# A nanobody against a stress-response A/B barrel protein

The starting design is a nanobody (VHH) set against the helices and an exposed strand of its target, a stress-response A/B barrel domain-containing protein.

Target sequence: MKRVIFLMLIALILSTTVQGQESKEEIQYYRVLAIKFKFGKADEGINRGMNLFKQALTDIGRENMVFQSESGPYDLLVFDPVSKDSPFQDDFRGDHFKAMIEIMGSEEALMKEIQEWSELVESQEIYYYKRIG

Starting nanobody: QVQLVESGGGLVQAGGSLRLSCAASGSIYRIVMSGWYRQAPGKERELVAAIFSEDLKAYADSVKGRFTISRDNAKNTVYLQMNSLKPEDTAVYYCNFWALQRFGHRSVIKNYWGKGTPVTVSS

Predicted complex (target, then binder):
Amino acid sequence: MKRVIFLMLIALILSTTVQGQESKEEIQYYRVLAIKFKFGKADEGINRGMNLFKQALTDIGRENMVFQSESGPYDLLVFDPVSKDSPFQDDFRGDHFKAMIEIMGSEEALMKEIQEWSELVESQEIYYYKRIG
Amino acid sequence: QVQLVESGGGLVQAGGSLRLSCAASGSIYRIVMSGWYRQAPGKERELVAAIFSEDLKAYADSVKGRFTISRDNAKNTVYLQMNSLKPEDTAVYYCNFWALQRFGHRSVIKNYWGKGTPVTVSS
Repeated sequence: MKRVIFLMLIALILSTTVQGQESKEEIQYYRVLAIKFKFGKADEGINRGMNLFKQALTDIGRENMVFQSESGPYDLLVFDPVSKDSPFQDDFRGDHFKAMIEIMGSEEALMKEIQEWSELVESQEIYYYKRIG
Repeated sequence: QVQLVESGGGLVQAGGSLRLSCAASGSIYRIVMSGWYRQAPGKERELVAAIFSEDLKAYADSVKGRFTISRDNAKNTVYLQMNSLKPEDTAVYYCNFWALQRFGHRSVIKNYWGKGTPVTVSS
């Protein structure tokens, strides 16, 4: 089973911290990745994902909101801010992928980690939300 | 209903080339990632190549420099160009799509597998 998509989908954090383009807050839109791990695999899945996917985002200066569920149908929710004009942007970022290679030490090591990590995932869904408060 | 159909396999002499194709039928909104796996008799299935975008591809070490993965998003089709084939490349080759389907305000990422196409490389 191919699992590289999970890495990229977790990695779809587009920070709107672009300097100087907008001088005041606007209503924000979010792409939400909702992940359910296989039975007994959530702790491992979250820890490995934070150590690779989230750490790589931090290394390139990007941020997202990551929530571990205490209840409900998902184990992990990832909120990725997106622009109003492009709520359905492409899901892949080359700079994030390169940062993950740096963490893992090689492209082959990254691919192996992605495959192993994705075996932990039962399902994932993408939702789009508009912030109204 | 989405189905994946592989084509382009067969028998080829060592040193030869083959081009595998994998086309998706049905309604897919977007291919997020796709790739090729292979399984030789008595061995586990292994990743051969994956593509996320034209600028973002990965290959197994055993095929780097010989195999090239590409994608035509307009046709929902993924290709594997296999050059300088060796007898150890003999396997059944499977394509895999991770793709988005839309349902109103949500998208679901689903995994699709082809039925496989045999490749035999003779010495």

Residues are numbered sequentially along each chain, not by an antibody scheme. Every complex here is a computed model, and every outcome is a prediction drawn from it.

The binder's CDR3 runs beside target E125, I126 and Y127, with a backbone hydrogen bond from binder S107 to I126. In CDR2, F52 and L56 meet target F97, while A58 rests against target E107 and M111. Framework K64 forms a salt bridge with target E107, and framework D61 lies near the like charge of target E108. Each design modifies the best sequence so far, called the parent sequence.

## 1. N96->E + W98->E + N111->D

With these acidic replacements in CDR3, the design ranks worse. Binder W98 originally lies against target I5 and F6, whereas N96 and N111 have no steady partners. Trading a large ring for charge may remove hydrophobic support, but the new complex is too uncertain for its contacts to be read.

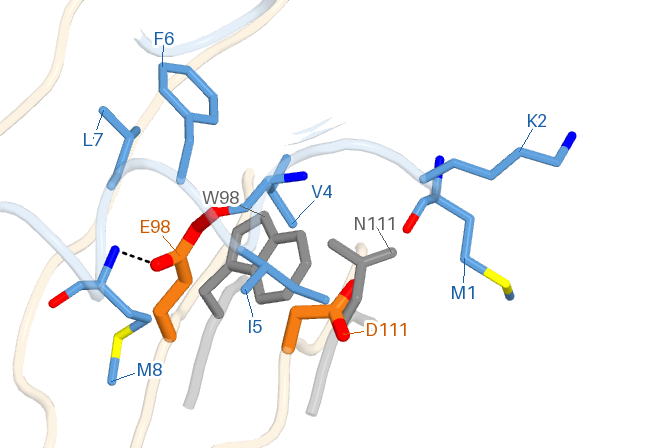
W98->E and N111->D with target residues including I5 and F6; old side chains are gray, new ones orange and target residues blue. Only one of the repeated predictions is pictured each time, with dashes for its possible hydrogen bonds; the text goes by what most predictions agree on, which may be fewer bonds.

## 2. R30->F + F52->Y + R102->Y

This design ranks about level with the parent sequence. In a shifted pose, binder Y52 keeps target F97 and exchanges M8 and F92 for R93. Binder position 30 remains peripheral, and 102 loses its faint contact with target F88. Gains elsewhere, including a backbone hydrogen bond from binder I109 to target Q124, may offset the losses. The replacements are not kept.

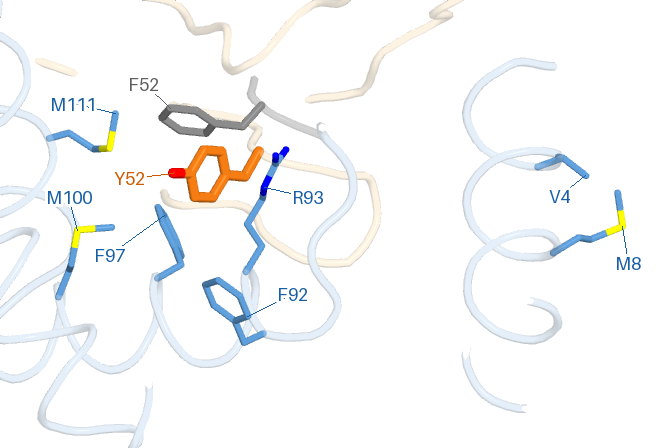
F52->Y beside target M8, F92, R93 and F97.

## 3. F52->L + R102->L

The two leucines are predicted to be harmless, without improving anything. As the binder shifts, its L52 finds different hydrophobic partners in target F6, L9 and M111, while L102 has none. Binder K64 gains a salt bridge to target E108, but binder L47 leaves target M111. The trade appears even, and the starting design stays.

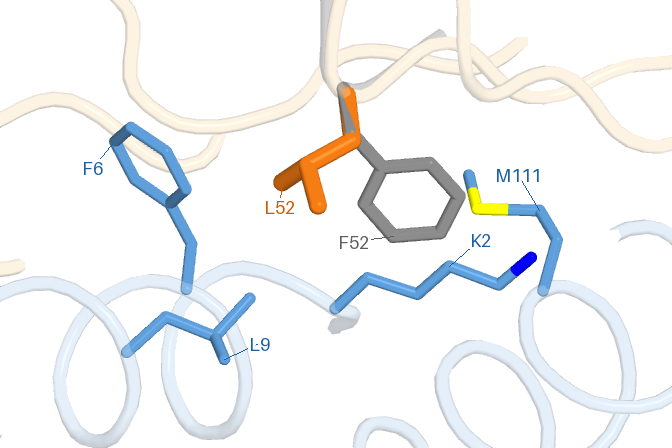
F52->L near target F6, L9 and M111, with the old binder laid onto the new pose.

## 4. S107->A + V108->T

The modelled interaction gets stronger with this CDR3 pair. Binder A107 preserves the backbone bond to target I126 and adds contact with F88. Binder T108 has valine's branched shape but carries a hydroxyl, which hydrogen-bonds to target E125. Either replacement could account for the gain, and both enter the parent sequence.

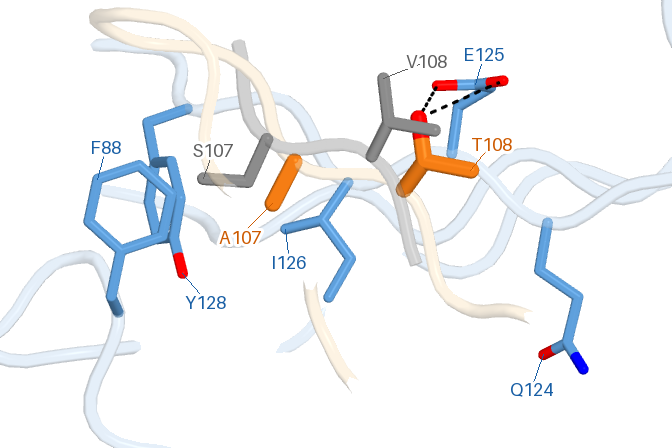
S107->A and V108->T with target F88, E125 and I126.

## 5. L56->N + A58->H

Together these CDR2 replacements are predicted to be harmful. Binder N56 puts a polar amide against target F92 and F97, where leucine is a more natural match. Binder H58 gains a hydrogen bond to target E107, but the pose shifts and binder K64 loses its salt bridge to that glutamate. The new bond apparently fails to cover the costs.

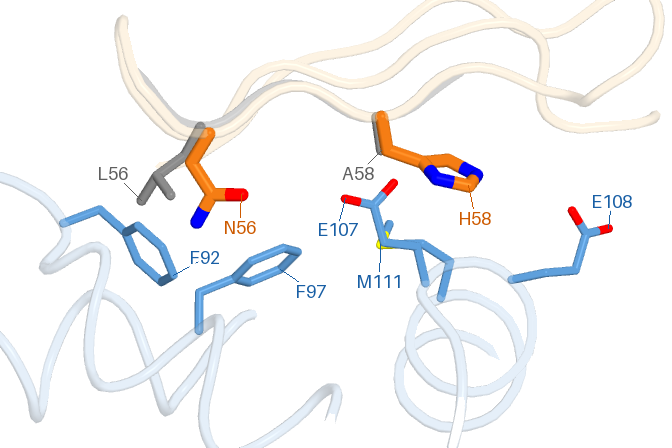
L56->N and A58->H near target F92, F97 and E107, with the old binder laid onto the new pose.

## 6. V32->I + S53->G + N111->M

This combination ranks far better. In CDR3, N111 only grazes target S118, whereas the longer, flexible methionine lies along the helix at Q115 and S118. Binder I32 keeps target F92, and binder G53 comes just within reach of target F97.

The pose also adjusts, moving binder F52 off target F92 and onto E107 and L110. A better fit against the helices is a plausible cause, though no single replacement can take the credit. All three are carried forward.

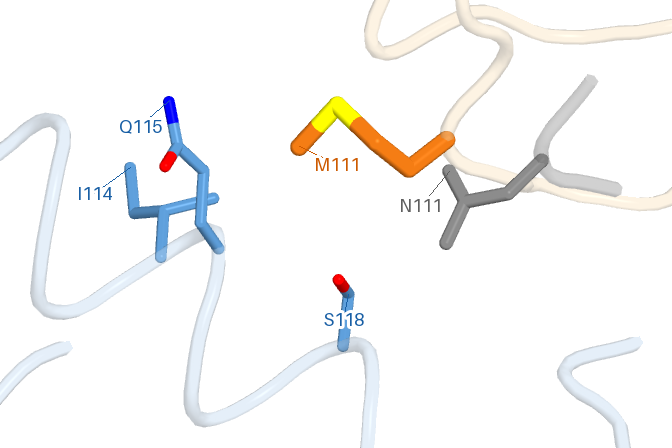
Binder N111->M beside target I114, Q115 and S118.

## 7. M33->D + L100->Y + A107->V

Here the modelled interaction gets much weaker. In the parent sequence, M33 of CDR1 nestles against target M111 and I114, a nonpolar site poorly suited to aspartate. The binder adopts a different pose, with its D33 paired to target R93. Binder Y100 and V107 both touch target F88 but lose I126, including the backbone bond from 107. Charge at 33 and altered CDR3 shape could each contribute.

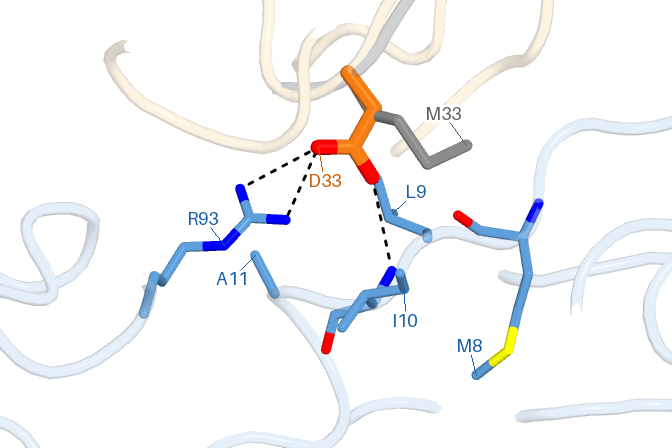
M33->D near target L9 and R93, with the old binder laid onto the new pose.

## 8. F52->N + W98->M

Replacing both aromatic residues is predicted to be very harmful. Binder F52 sits among target F97, E107, L110 and M111, and binder W98 now reaches target F53, F92 and I114. Afterward, N52 only brushes target F97 and M98 has no lasting contact. The smaller side chains probably leave this largely hydrophobic surface poorly filled.

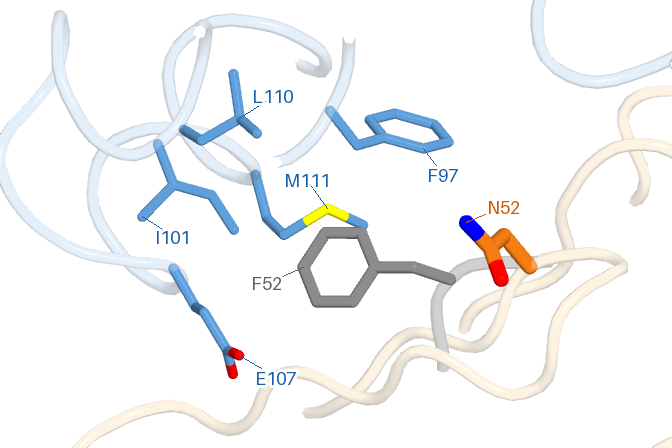
F52->N with target F97, E107, L110 and M111.

## 9. L56->D + N96->G + R106->Q

The design ranks far worse. The direct changes seem too modest to explain this: binder positions 56 and 96 lose only light contacts, and Q106 still meets target Y127. However, the pose shifts, separating binder F52 from target L110 and M111, and binder A58 from target E107. The damage may therefore be indirect.

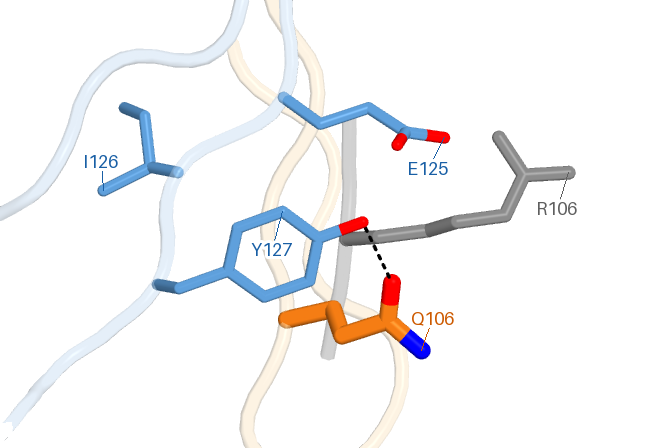
R106->Q beside target E125, I126 and Y127.

## 10. Y29->G + R30->Y

These CDR1 replacements make the modelled interaction much weaker. Binder Y29 leans on target F88, and glycine has no side chain to do the same. Binder Y30 reaches target Q89, but in the shifted pose binder F52 loses target E107 and L110. The ring at 29 may help hold the nanobody in position, and glycine may also loosen the loop.

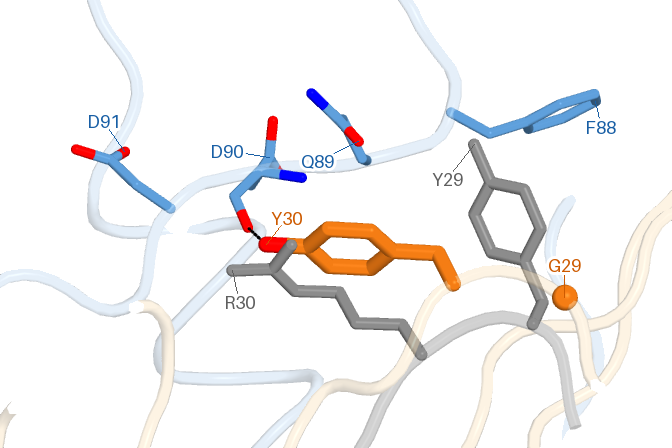
Y29->G and R30->Y with target F88, Q89, D90 and D91.

## 11. L100->I + R106->Y

This CDR3 pair is predicted to be helpful. Binder I100 keeps target I126 while giving up F88. Binder R106, which no longer forms its initial salt bridge with target E125, contacts just Y127. Tyrosine retains that contact and also rests against E125, hydrogen-bonding to it. A ring with a polar tip seems to suit this strand, although its effect is not isolated. Both replacements join the parent sequence.

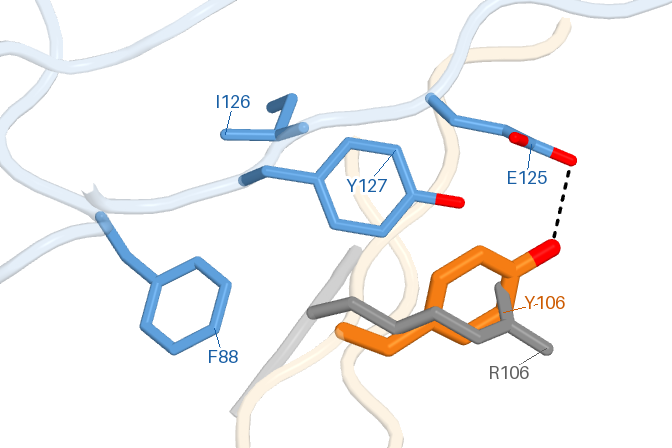
R106->Y with target F88, E125, I126 and Y127.

## 12. F52->L + R102->L

On the updated parent sequence, these leucines again leave the ranking about unchanged. Binder L52 holds target F97, L110 and M111, losing E107, and binder L102 touches target F88 as the arginine does. This suggests that hydrophobic bulk matters more than aromaticity at 52, and that charge is dispensable at 102. Neither replacement is adopted.

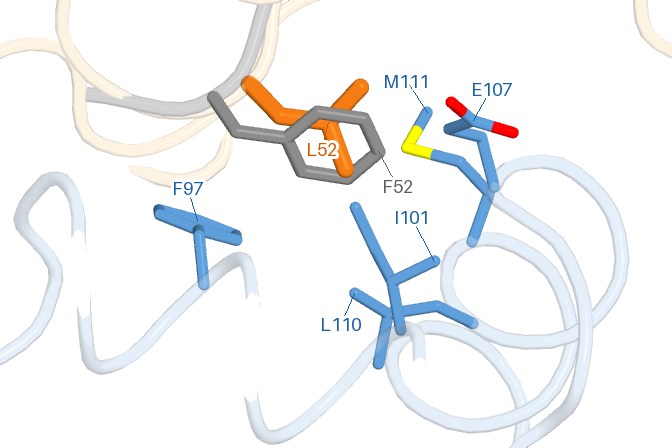
F52->L among target F97, E107, L110 and M111.

## 13. M33->F + F52->L

With this pairing the design ranks worse. Binder F33 keeps target M111 and I114 but loses F97, while binder L52 lacks the contacts with target E107 and L110. Since L52 is tolerated in designs 3 and 12, suspicion falls on F33 or the combination. A rigid ring may fit less well than flexible methionine.

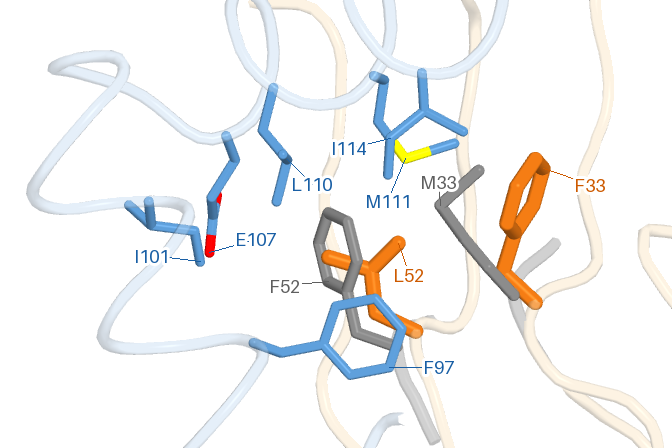
M33->F and F52->L with target F97, L110, M111 and I114.

## 14. Y29->F + S34->M

These CDR1 replacements are predicted to be strongly harmful. Binder F29 still meets target F88, and position 34 loses only a glancing contact with target M111. Elsewhere, binder I32 parts from target F97, and binder W98 from target F92. Extra bulk at 34 might disturb its neighbours, but the contacts do not fully explain so large a drop, and the missing tyrosine hydroxyl could matter too.

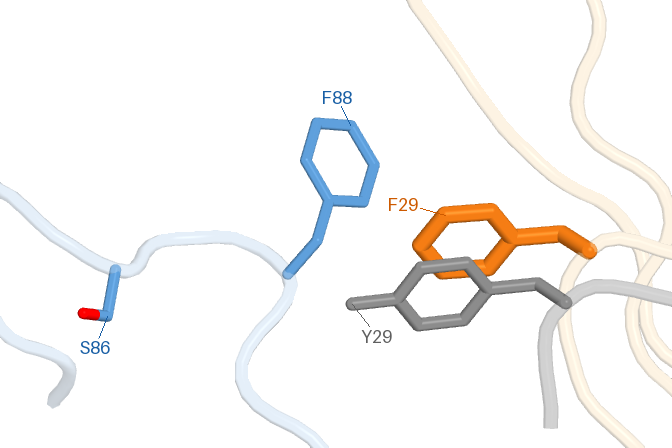
Y29->F beside target S86 and F88.

## 15. G104->S + A107->L

The modelled interaction stays about as strong with these CDR3 replacements. Binder L107 preserves the backbone bond to target I126 and adds F88, while binder S104 makes no steady contact. Meanwhile, binder R102 loses target F88, and binder R30 trades its salt bridge with target D90 for a hydrogen bond to the F88 backbone. The changes appear to cancel, and the parent sequence stands.

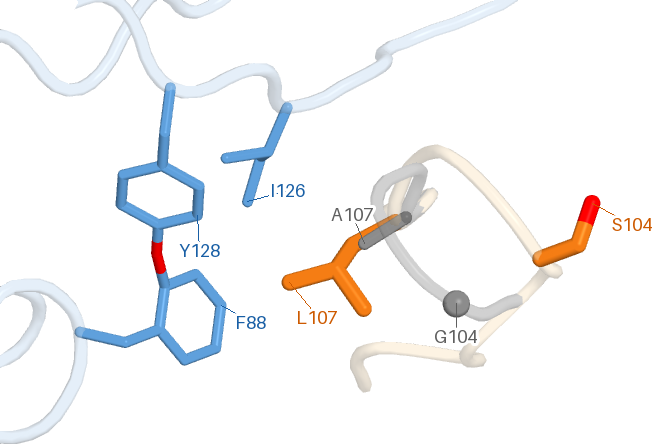
G104->S and A107->L with target F88, I126 and Y128.

## What the target wants from a binder

The best overall is design 11, which ranks far better than the start and has a confidently predicted interface. It carries V32->I + S53->G + L100->I + R106->Y + S107->A + V108->T + N111->M.

Final nanobody: QVQLVESGGGLVQAGGSLRLSCAASGSIYRIIMSGWYRQAPGKERELVAAIFGEDLKAYADSVKGRFTISRDNAKNTVYLQMNSLKPEDTAVYYCNFWAIQRFGHYATIKMYWGKGTPVTVSS

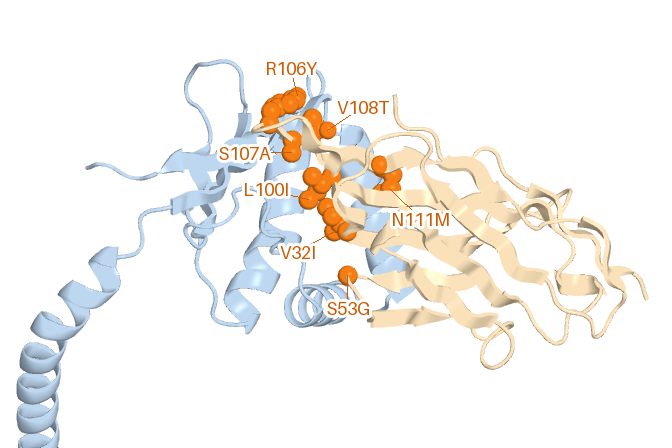
The final complex, with the target pale blue, the binder pale orange and side chains that differ from the start as orange spheres.

The predictions favor a hydrophobic centre in which binder I32, M33, F52 and W98 cover target F53, F92, F97, L110, M111 and I114. Leucine can serve at 52 when M33 is retained. Around this centre, the favored design places binder Y29 against target F88, and binder M111 along target I114 and Q115.

At the target strand, the models favor backbone hydrogen bonds from binder 107 and 109 to target I126 and Q124, with binder I100 against I126 and binder Y106 spanning E125 and Y127. Binder position 107 accepts alanine or leucine, and 102 is permissive.

The predictions argue against charged or small polar residues in the hydrophobic centre, polar replacements for binder L56, bulkier residues at 33 or 34, and loss of Y29. Each warning comes from combined replacements, so the share belonging to any one position remains an inference.